# Swaps in an antibody Fv against a peptidyl-prolyl cis-trans isomerase

The target was a peptidyl-prolyl cis-trans isomerase, a type of enzyme that speeds rotation about the peptide bond preceding proline. Its site was formed mainly by strands and loops, with hydrophobic patches bordered by charged side chains. All structures and binding effects described here were predicted, and none was measured.

Target sequence: MPIKKGDKVKVEYTGKLENGEVFDTSEGKEPLEFEVGSGKIIKGFDDALIGMEKNQEKDISLKPEEAYGEPKEELVKKLPKDKLPQDQDPKPGMMLFMKTPDGKQFPAKIKGVDDKEVTIDLNHPLAGKTLNFNIKVVDVSS

Starting Fv: VH: QVQLVQSGAEVKKPGASVKVSCKASGYIGAYTIFNWVRQAPGQGLEWMGLILFNYGSTNYAQKLQGRVTMTTDTSTSTAYMELRSLRSDDTAVYYCARATLAFDRIYWGQGTLVTVSS VL: DIQMTQSPSSLSASVGDRVTITCKASQNIDDDMGWYQQKPGKAPKRLIYSASLLSSGVPSRFSGSGSGTEFTLTISNLQPEDFATYYCQQDEGFILTFGQGTKLEIK

Computed backbone of the complex, before any changes:
């Protein structure tokens, strides 16, 4: 029976960035299990399952608007080096955990370092990325 | 299925250090996060810190800052937690837990008992 | 830092019962609440994430609700395997911080 909204599914997947880097995979793990249309799986992945059947395999490519959205320029900031945790020497490509005044934590990527300042990116690490998935449906139940 | 295999139980004296390993099976994605959580006998779960596996970036619980070091070895798919200057109240089961940024999935190791006694 | 306070600290119930465990956060955390089950000698197992979403493989007799500062785990039609300790957990920002736990014992 083709998958429809409300069905519970088990899927195997491998997710890659455009450069071929794997950012997540179910290989060696339990299949991903969720209810289709529940709203907590990225929209493009959820939508791609509609009409698929058990044992069907599919390659999909999700643009940012179908996944984690576009990066926001206001979330790229310059900070003095002395405002960062002092337990590591900051370098481009490092990721740090930053706290907001309301106590939430998030990963932030260092984009650049000069003599006095560090440029950090507070966007979601997958924002602005096209996500390529291979998906295989291993179980469907209503 | 998903395997996080931790190193075996250890008995240590006060003042010593312990290094617990957590080996993942299969491929580790670029944004995989390892948390370390401990549980003293009869007590609740206490978060110790985390590390981004491929980046090495850490965030430690304030209580443990200065005594804990978390590291990774990407070639062996292994995360490590080292706790120094051990005290008797560091006796606990130490767990690693693996999470990713996508799909909100989490997996736990079997736990490692560390006993600190004279 | 955000503190999580569970109630009750322990409760007794019978197979077939419906039980409710409450968790209060010291400040608004939207829906960033998880619930964990732990049996003696075993690693914790996540039941609920994002306040109300069942983790993979969790029976539908478990349900979560709430937002903001007050959250509830409900177990309907209690089964023998459900007697365990339950923890609420802040799942905001990738950190696994837990409430003090609620021990659910067989009556």
């Amino acid at each position: 029976m083709p998958i429809k909204k409300g069905d519970k599914v088990k899927v195997e997947y491998t997710g890659k960035l455009e450069n071929g880097e794997v950012f997540d995979t179910s290989e060696g793990k339990e299949p991903l299990e969720f209810e289709v249309g529940s709203g907590k799986i990225i929209k493009g992945f959820d939508d791609a399952l509609i009409g698929m059947e058990k044992n069907q395999e599919k390659d999909i490519s999700l643009k940012p608007e179908e996944a984690y959205g576009e990066p926001k320029e206001e979330l790229v900031k310059k900070l003095p080096k002395d405002k960062l945790p002092q337990d590591q020497d900051p370098k481009p490509g490092m990721m740090l955990f930053m706290k907001t005044p309301d106590g939430k934590q998030f990963p932030a990527k260092i984009k650049g370092v000069d003599d006095k300042e560090v440029t950090i990116d507070l966007n979601h690490p997958l924002a602005g990325k096209t996500l390529n998935f291979n998906i295989k449906v291993v179980d469907v139940s209503s | 299925q998903v395997q996080l295999v931790q190193s075996g139980a250890e008995v240590k004296k006060p003042g010593a250090s312990v290094k617990v390993s957590c080996k993942a099976s299969g491929y580790i994605g670029a944004y995989t996060i390892f948390n370390w959580v401990r549980q003293a006998p009869g007590q609740g779960l206490e978060w110790m810190g985390l590390i981004l596996f491929n980046y090495g970036s850490t965030n430690y619980a304030q209580k443990l800052q200065g005594r804990v070091t978390m590291t990774t070895d990407t070639s062996t798919s292994t995360a490590y937690m080292e706790l120094r200057s051990l005290r008797s109240d560091d006796t606990a089961v130490y767990y690693c837990a693996r999470a990713t940024l996508a799909f909100d999935r989490i997996y736990w190791g079997q736990g490692t008992l560390v006993t600190v006694s004279s | 830092d955000i503190q999580m306070t569970q109630s009750p600290s322990s409760l007794s119930a019978s197979v077939g019962d419906r039980v409710t465990i409450t968790c209060k956060a010291s400040q608004n955390i939207d829906d960033d609440m998880g619930w964990y089950q732990q049996k003696p000698g075993k690693a914790p197992k996540r039941l609920i994430y994002s306040a109300s979403l069942l983790s993979s493989g969790v029976p539908s007799r478990f349900s979560g609700s709430g937002s903001g500062t007050e959250f509830t785990l409900t177990i309907s039609n209690l089964q023998p395997e459900d007697f365990a300790t339950y923890y609420c957990q802040q799942d905001e920002g990738f950190i696994l911080t837990f409430g003090q736990g609620t021990k659910l014992e067989i009556k």

Numbering is sequential along each chain and follows no antibody scheme. Binder residues are marked heavy or light, and unmarked residues belong to the target.

In the starting model, CDR-H3 set heavy F103 among Y13, L32, I41, F45 and F133. CDR-H1 lay along E21 and V22 and reached P125 and L126, while CDR-H2 covered M95 and F97. The light chain met K40, K104 and Q105.

## Heavy A30L + heavy A102I

The first mutant, heavy A30L + heavy A102I, enhanced predicted binding and became the running best. Heavy A30 had rested against E21 and shared a backbone hydrogen bond with V22. The leucine kept that bond and packed against F23 instead. Heavy I102 retained the alanine's contacts with F23 and D24 and also reached Y68. Larger aliphatic side chains probably covered these aromatic residues better, though neither swap was tested alone.

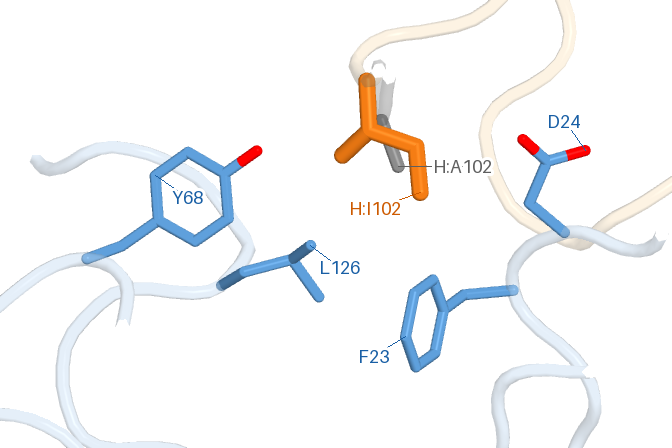
Heavy A102I near F23, D24, Y68 and L126, with the old side chain gray, the new one orange and target residues blue. Each close-up shows one of several predicted models, with close polar atoms joined by dashes; the discussion ignores those that don't recur across predictions.

## Heavy A99L + heavy T100D + light L53Y + light F94S

The binder was changed by heavy A99L + heavy T100D + light L53Y + light F94S, and a predicted gain in binding followed. All four swaps were carried forward.

Heavy T100 had packed against D24. The aspartate formed a salt bridge with K29, at the price of sitting near the like charge of D24. Light Y53 exchanged the leucine's K40 contact for packing on S38 and a hydrogen bond to its backbone. Light F94 had touched P107, whereas the smaller serine met F97 and hydrogen-bonded to the Q105 backbone. Heavy position 99 made no lasting target contact either way. The new polar pairings may explain the gain, but no single swap could be credited.

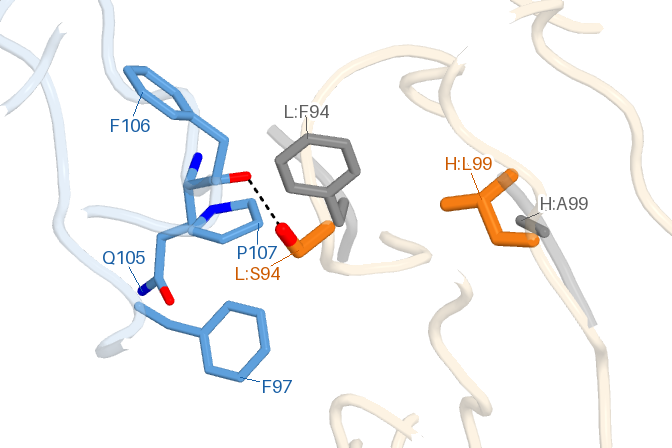
Light F94S and heavy A99L, shown with F97, Q105, F106 and P107.

## Heavy G56Y + heavy F103Y

The computed verdict on heavy G56Y + heavy F103Y was strongly detrimental, and the running best stayed. Heavy G56 had made no stable target contact, while heavy F103 had occupied the pocket lined by Y13, L32, I41, F45 and F133. The mutant could not be placed reliably, so its contacts were unknown. Burying a hydroxyl among hydrophobic side chains may have been costly, or replacing glycine may have strained CDR-H2.

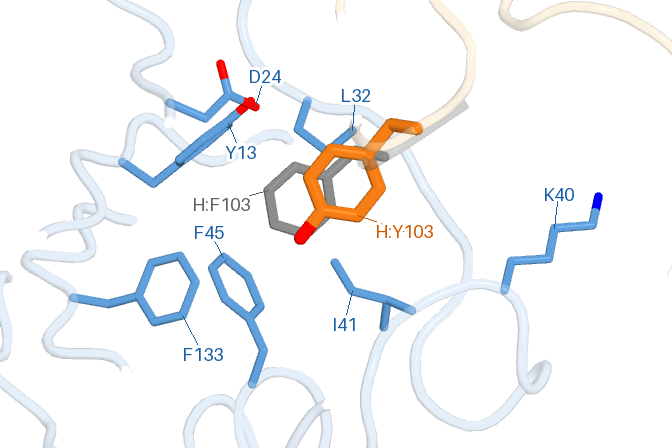
Heavy F103Y, shown with Y13, L32, I41, F45 and F133.

## Heavy L30V + heavy I102R + heavy R105E

Against the running best, heavy L30V + heavy I102R + heavy R105E lost heavily on predicted affinity. Heavy L30 and heavy I102 had both packed against F23. Heavy R105 had lain on L32 and hydrogen-bonded to Y13 and the backbone of E30 and P31. No trustworthy binding geometry emerged for the mutant. Plausibly, glutamate could not replace arginine as a hydrogen-bond donor, and a charge at heavy 102 suited F23 and L126 poorly.

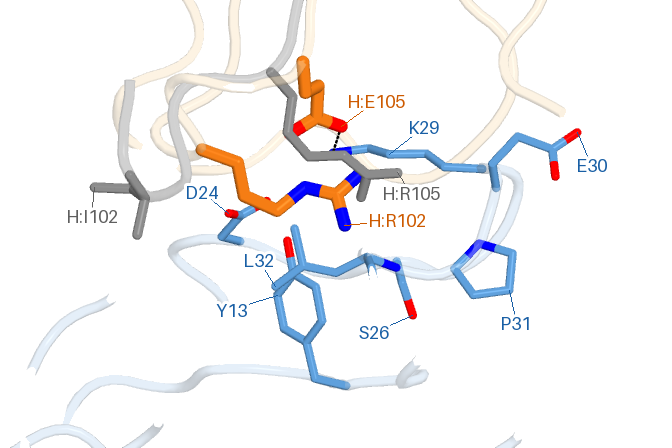
Heavy I102R and heavy R105E, shown with Y13, D24, K29, E30, P31 and L32.

## Heavy S57A + light S94Y + light I95T

Introduced into this binder, heavy S57A + light S94Y + light I95T was about neutral for predicted binding and was not kept. Heavy A57 still packed against M95 and F97 but lacked the hydroxyl that had bonded to the M95 backbone. Light Y94 gave up the serine's bonds to Q105 and only grazed F97, and light T95 lost the isoleucine's contact with Q105. Elsewhere, heavy R105 gained a salt bridge with E30. The lost contacts apparently mattered little or were offset.

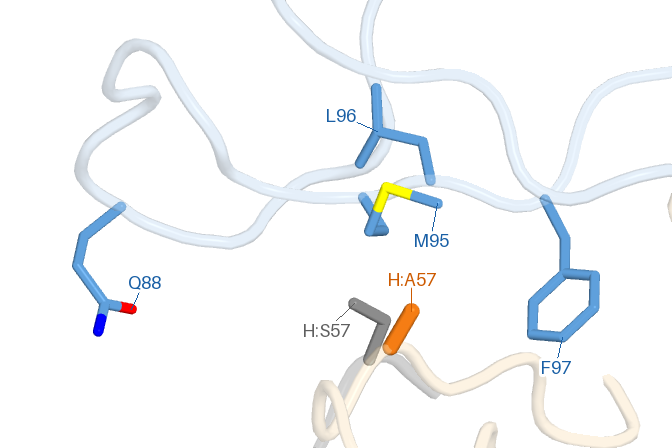
Heavy S57A, shown with Q88, M95, L96 and F97.

## Heavy I33L + light S94Y

Heavy I33L + light S94Y was predicted to be roughly neutral relative to the running best, which stayed in place. Heavy I33 had touched F97, but the leucine made no steady contact here. Light Y94 again lost the Q105 hydrogen bonds, this time settling against F106 and P107. Both ties suggested that light 94 could accept a small polar residue or an aromatic one.

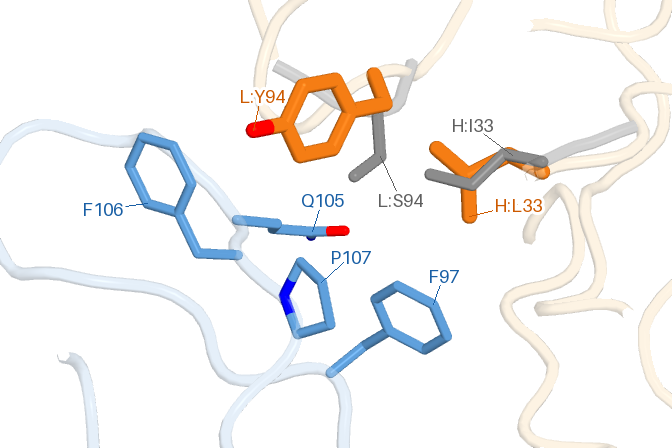
Light S94Y and heavy I33L, shown with F97, Q105, F106 and P107.

## Heavy Y31H + heavy I33T

In mutant heavy Y31H + heavy I33T, predicted binding was diminished. Heavy Y31 had spanned P125 and L126, but histidine reached only P125. Heavy T33 lost the isoleucine's contact with F97, and nearby heavy L30 came away from E21 and F23. Smaller, more polar residues seemed to loosen CDR-H1 from a largely hydrophobic surface.

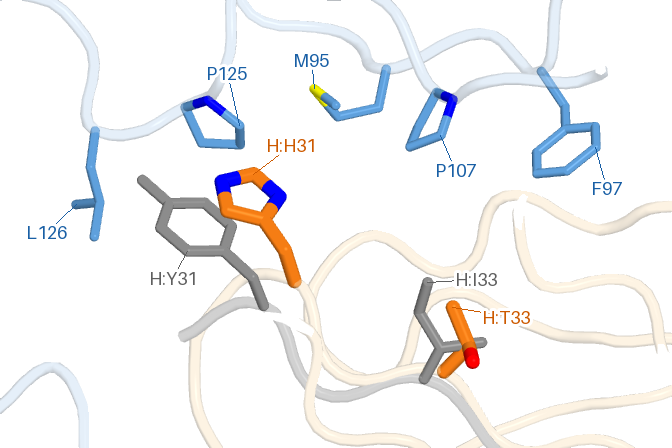
Heavy Y31H and heavy I33T, shown with M95, F97, P107, P125 and L126.

## Heavy Y31F + heavy I33L + heavy L52M

Changing the binder by heavy Y31F + heavy I33L + heavy L52M enhanced modelled binding and gave a new running best. Heavy F31 held P125 and L126 without the tyrosine hydroxyl, and heavy L33 kept the F97 contact in this setting. Heavy M52 covered M95 and F97 as leucine had, and extended to P107. Meanwhile, heavy L101 left P107 and heavy I102 left L126.

Since heavy I33L had already appeared in a neutral mutant, the flexible methionine and the less polar ring were the likelier contributors, although neither was isolated.

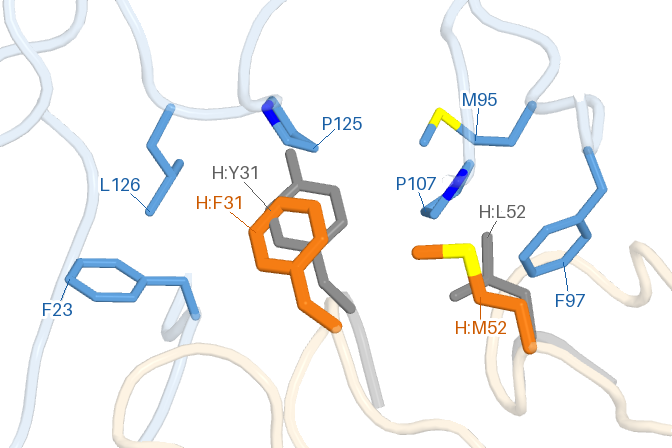
Heavy Y31F and heavy L52M, shown with M95, F97, P107, P125 and L126.

## Heavy F103K + light G93V + light I95Y

For heavy F103K + light G93V + light I95Y, the predicted verdict was severely detrimental. Heavy F103 had filled its pocket, now touching I42 as well. Light G93 had brushed K104 and Q105, and light I95 had rested on Q105. The mutant's placement was too uncertain to give contacts. Putting a charge into the hydrophobic pocket was a likely cause, though added bulk in CDR-L3 could also have hurt.

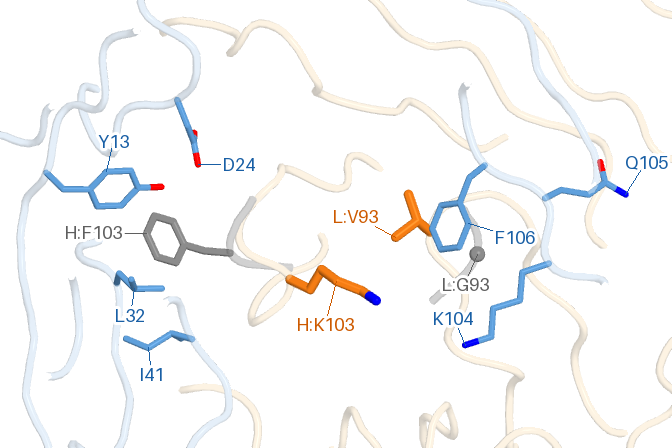
Heavy F103K and light G93V laid onto the earlier design's pose, with Y13, L32, I41, K104 and Q105.

## Heavy Y55H + heavy F103W + light D32E + light S56R

Against the running best, heavy Y55H + heavy F103W + light D32E + light S56R lost by a wide margin on computed affinity. Heavy W103 stayed in the pocket and hydrogen-bonded to Y13, but no longer touched I42, and neighbouring heavy I102 lost D24. Light R56 traded the serine's hydrogen bond to E33 for a salt bridge with E30. Heavy H55 kept the M95 contact, and light E32 kept the K104 salt bridge.

These modest changes did not explain so large a drop. Tryptophan may simply have fitted the pocket poorly.

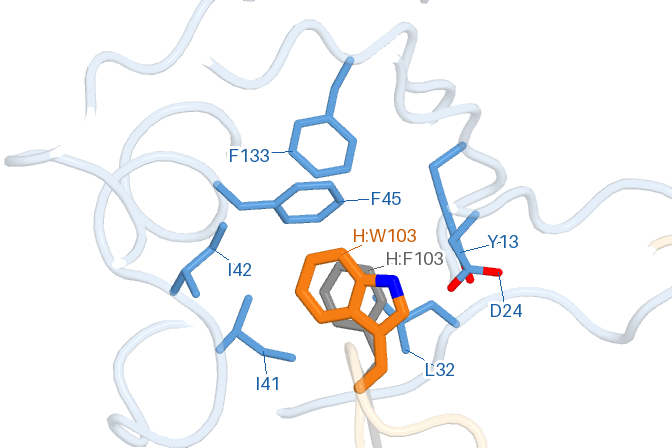
Heavy F103W, shown with Y13, L32, I41, I42, F45 and F133.

## Heavy G29N + light S56Q

Introducing heavy G29N + light S56Q was a setback for predicted binding. Heavy G29 had only skimmed F23, whereas asparagine packed against D24 and hydrogen-bonded to it. Light Q56 still touched E33 but lost the serine's hydrogen bond, and light S94 lost a bond to the Q105 backbone. Those losses, or the loss of glycine's backbone freedom, may have outweighed the new contact.

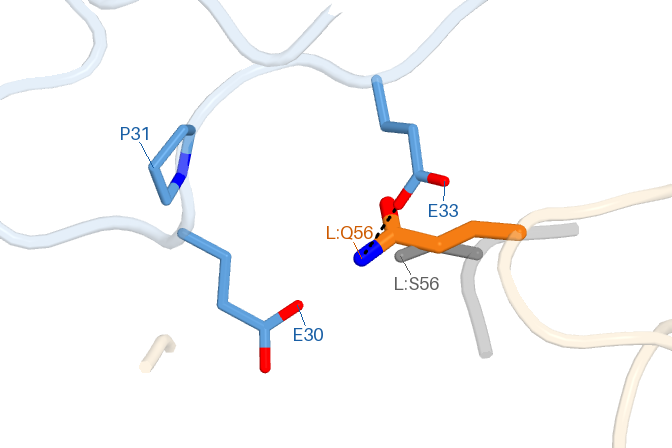
Light S56Q, shown with E30, P31 and E33.

## Heavy Y55I + light S50K

Heavy Y55I + light S50K was predicted to be detrimental relative to the running best. Heavy Y55 had lain against M95 and light S50 against K40, and neither replacement held a steady contact. Heavy M52 also lost P107, and heavy S57 lost F97. The branched isoleucine probably lacked the ring's reach, while the new lysine may have been repelled by K40.

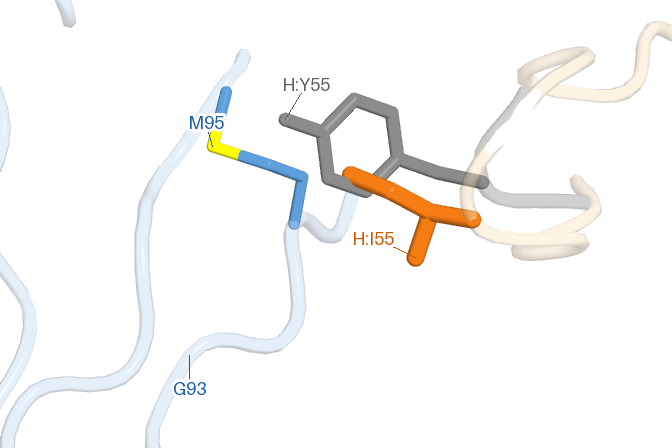
Heavy Y55I, shown with G93 and M95.

## Heavy G29L + heavy L30F + heavy L33D + heavy D100P

Mutant heavy G29L + heavy L30F + heavy L33D + heavy D100P showed greatly diminished binding in the prediction. Beforehand, heavy G29 and heavy L30 had sat by F23, heavy L33 had touched F97, and heavy D100 had paired with K29. No dependable model of the new interface was obtained. Crowding near F23, a charge beside F97 and a rigid proline in place of the salt bridge were all possible causes.

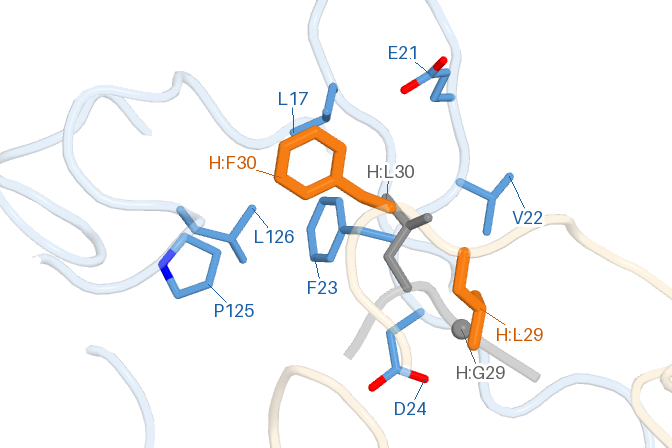
Heavy L30F and heavy G29L, shown with L17, E21, V22, F23 and D24.

## Heavy F31P + heavy D100K

The binder was changed by heavy F31P + heavy D100K, and predicted binding was badly impaired. Proline kept the P125 contact but lost L126. Heavy K100 reversed the aspartate's arrangement, bridging to D24 while sitting near the like charge of K29. Elsewhere, heavy R105 lost its bond to the P31 backbone and light D31 its salt bridge with K40. Either the missing ring or the reversed charge could have driven the loss.

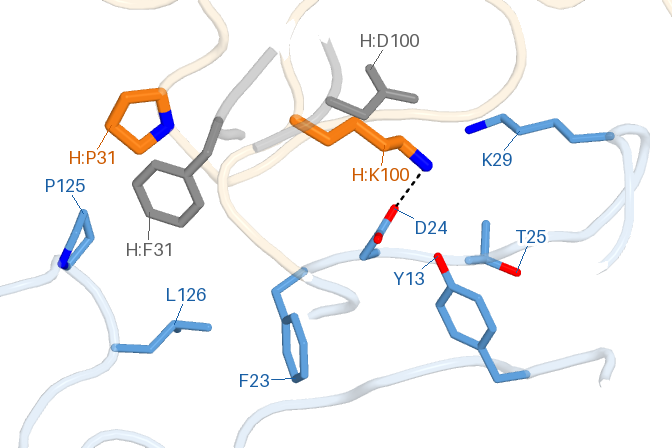
Heavy D100K and heavy F31P, shown with F23, D24, K29, P125 and L126.

## The final design

The overall best was the running best established by heavy Y31F + heavy I33L + heavy L52M. It also carried heavy A30L, heavy A99L, heavy T100D, heavy A102I, light L53Y and light F94S. It was predicted to bind far better than the start, and its interface was modelled with confidence.

Final Fv: VH: QVQLVQSGAEVKKPGASVKVSCKASGYIGLFTLFNWVRQAPGQGLEWMGLIMFNYGSTNYAQKLQGRVTMTTDTSTSTAYMELRSLRSDDTAVYYCARLDLIFDRIYWGQGTLVTVSS VL: DIQMTQSPSSLSASVGDRVTITCKASQNIDDDMGWYQQKPGKAPKRLIYSASYLSSGVPSRFSGSGSGTEFTLTISNLQPEDFATYYCQQDEGSILTFGQGTKLEIK

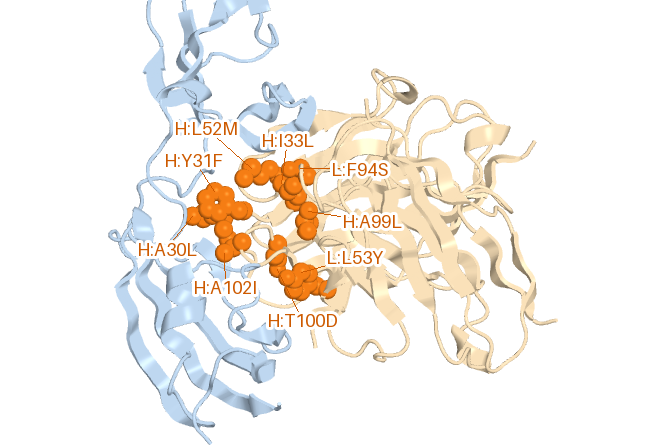
The final complex, with the target pale blue, the binder pale orange and side chains that differ from the start as orange spheres.

## What this target wants from a binder

The predictions favored phenylalanine at heavy 103, in the pocket of Y13, L32, I41, I42, F45 and F133. Every mutant that replaced it fared far worse, although each carried other swaps too. Around it they favored hydrophobic packing: heavy L30 and heavy I102 on F23, heavy F31 across P125 and L126, and heavy L33, heavy M52 and heavy Y55 over the M95 and F97 patch.

At the rim, the favored design paired heavy D100 with K29, light D31 with K40 and light D32 with K104. Heavy R105 donated hydrogen bonds to the E30 and P31 backbone, and light S56 bonded to E33. Heavy 57, light 94 and light 95 appeared more tolerant.

With the caveat that swaps always came in groups, the predictions argued against charge, a hydroxyl or extra bulk at heavy 103, and against polar residues at heavy 33 or heavy 102. They also disfavored smaller residues at heavy 31, replacing heavy G29, and lysines facing K29 or K40.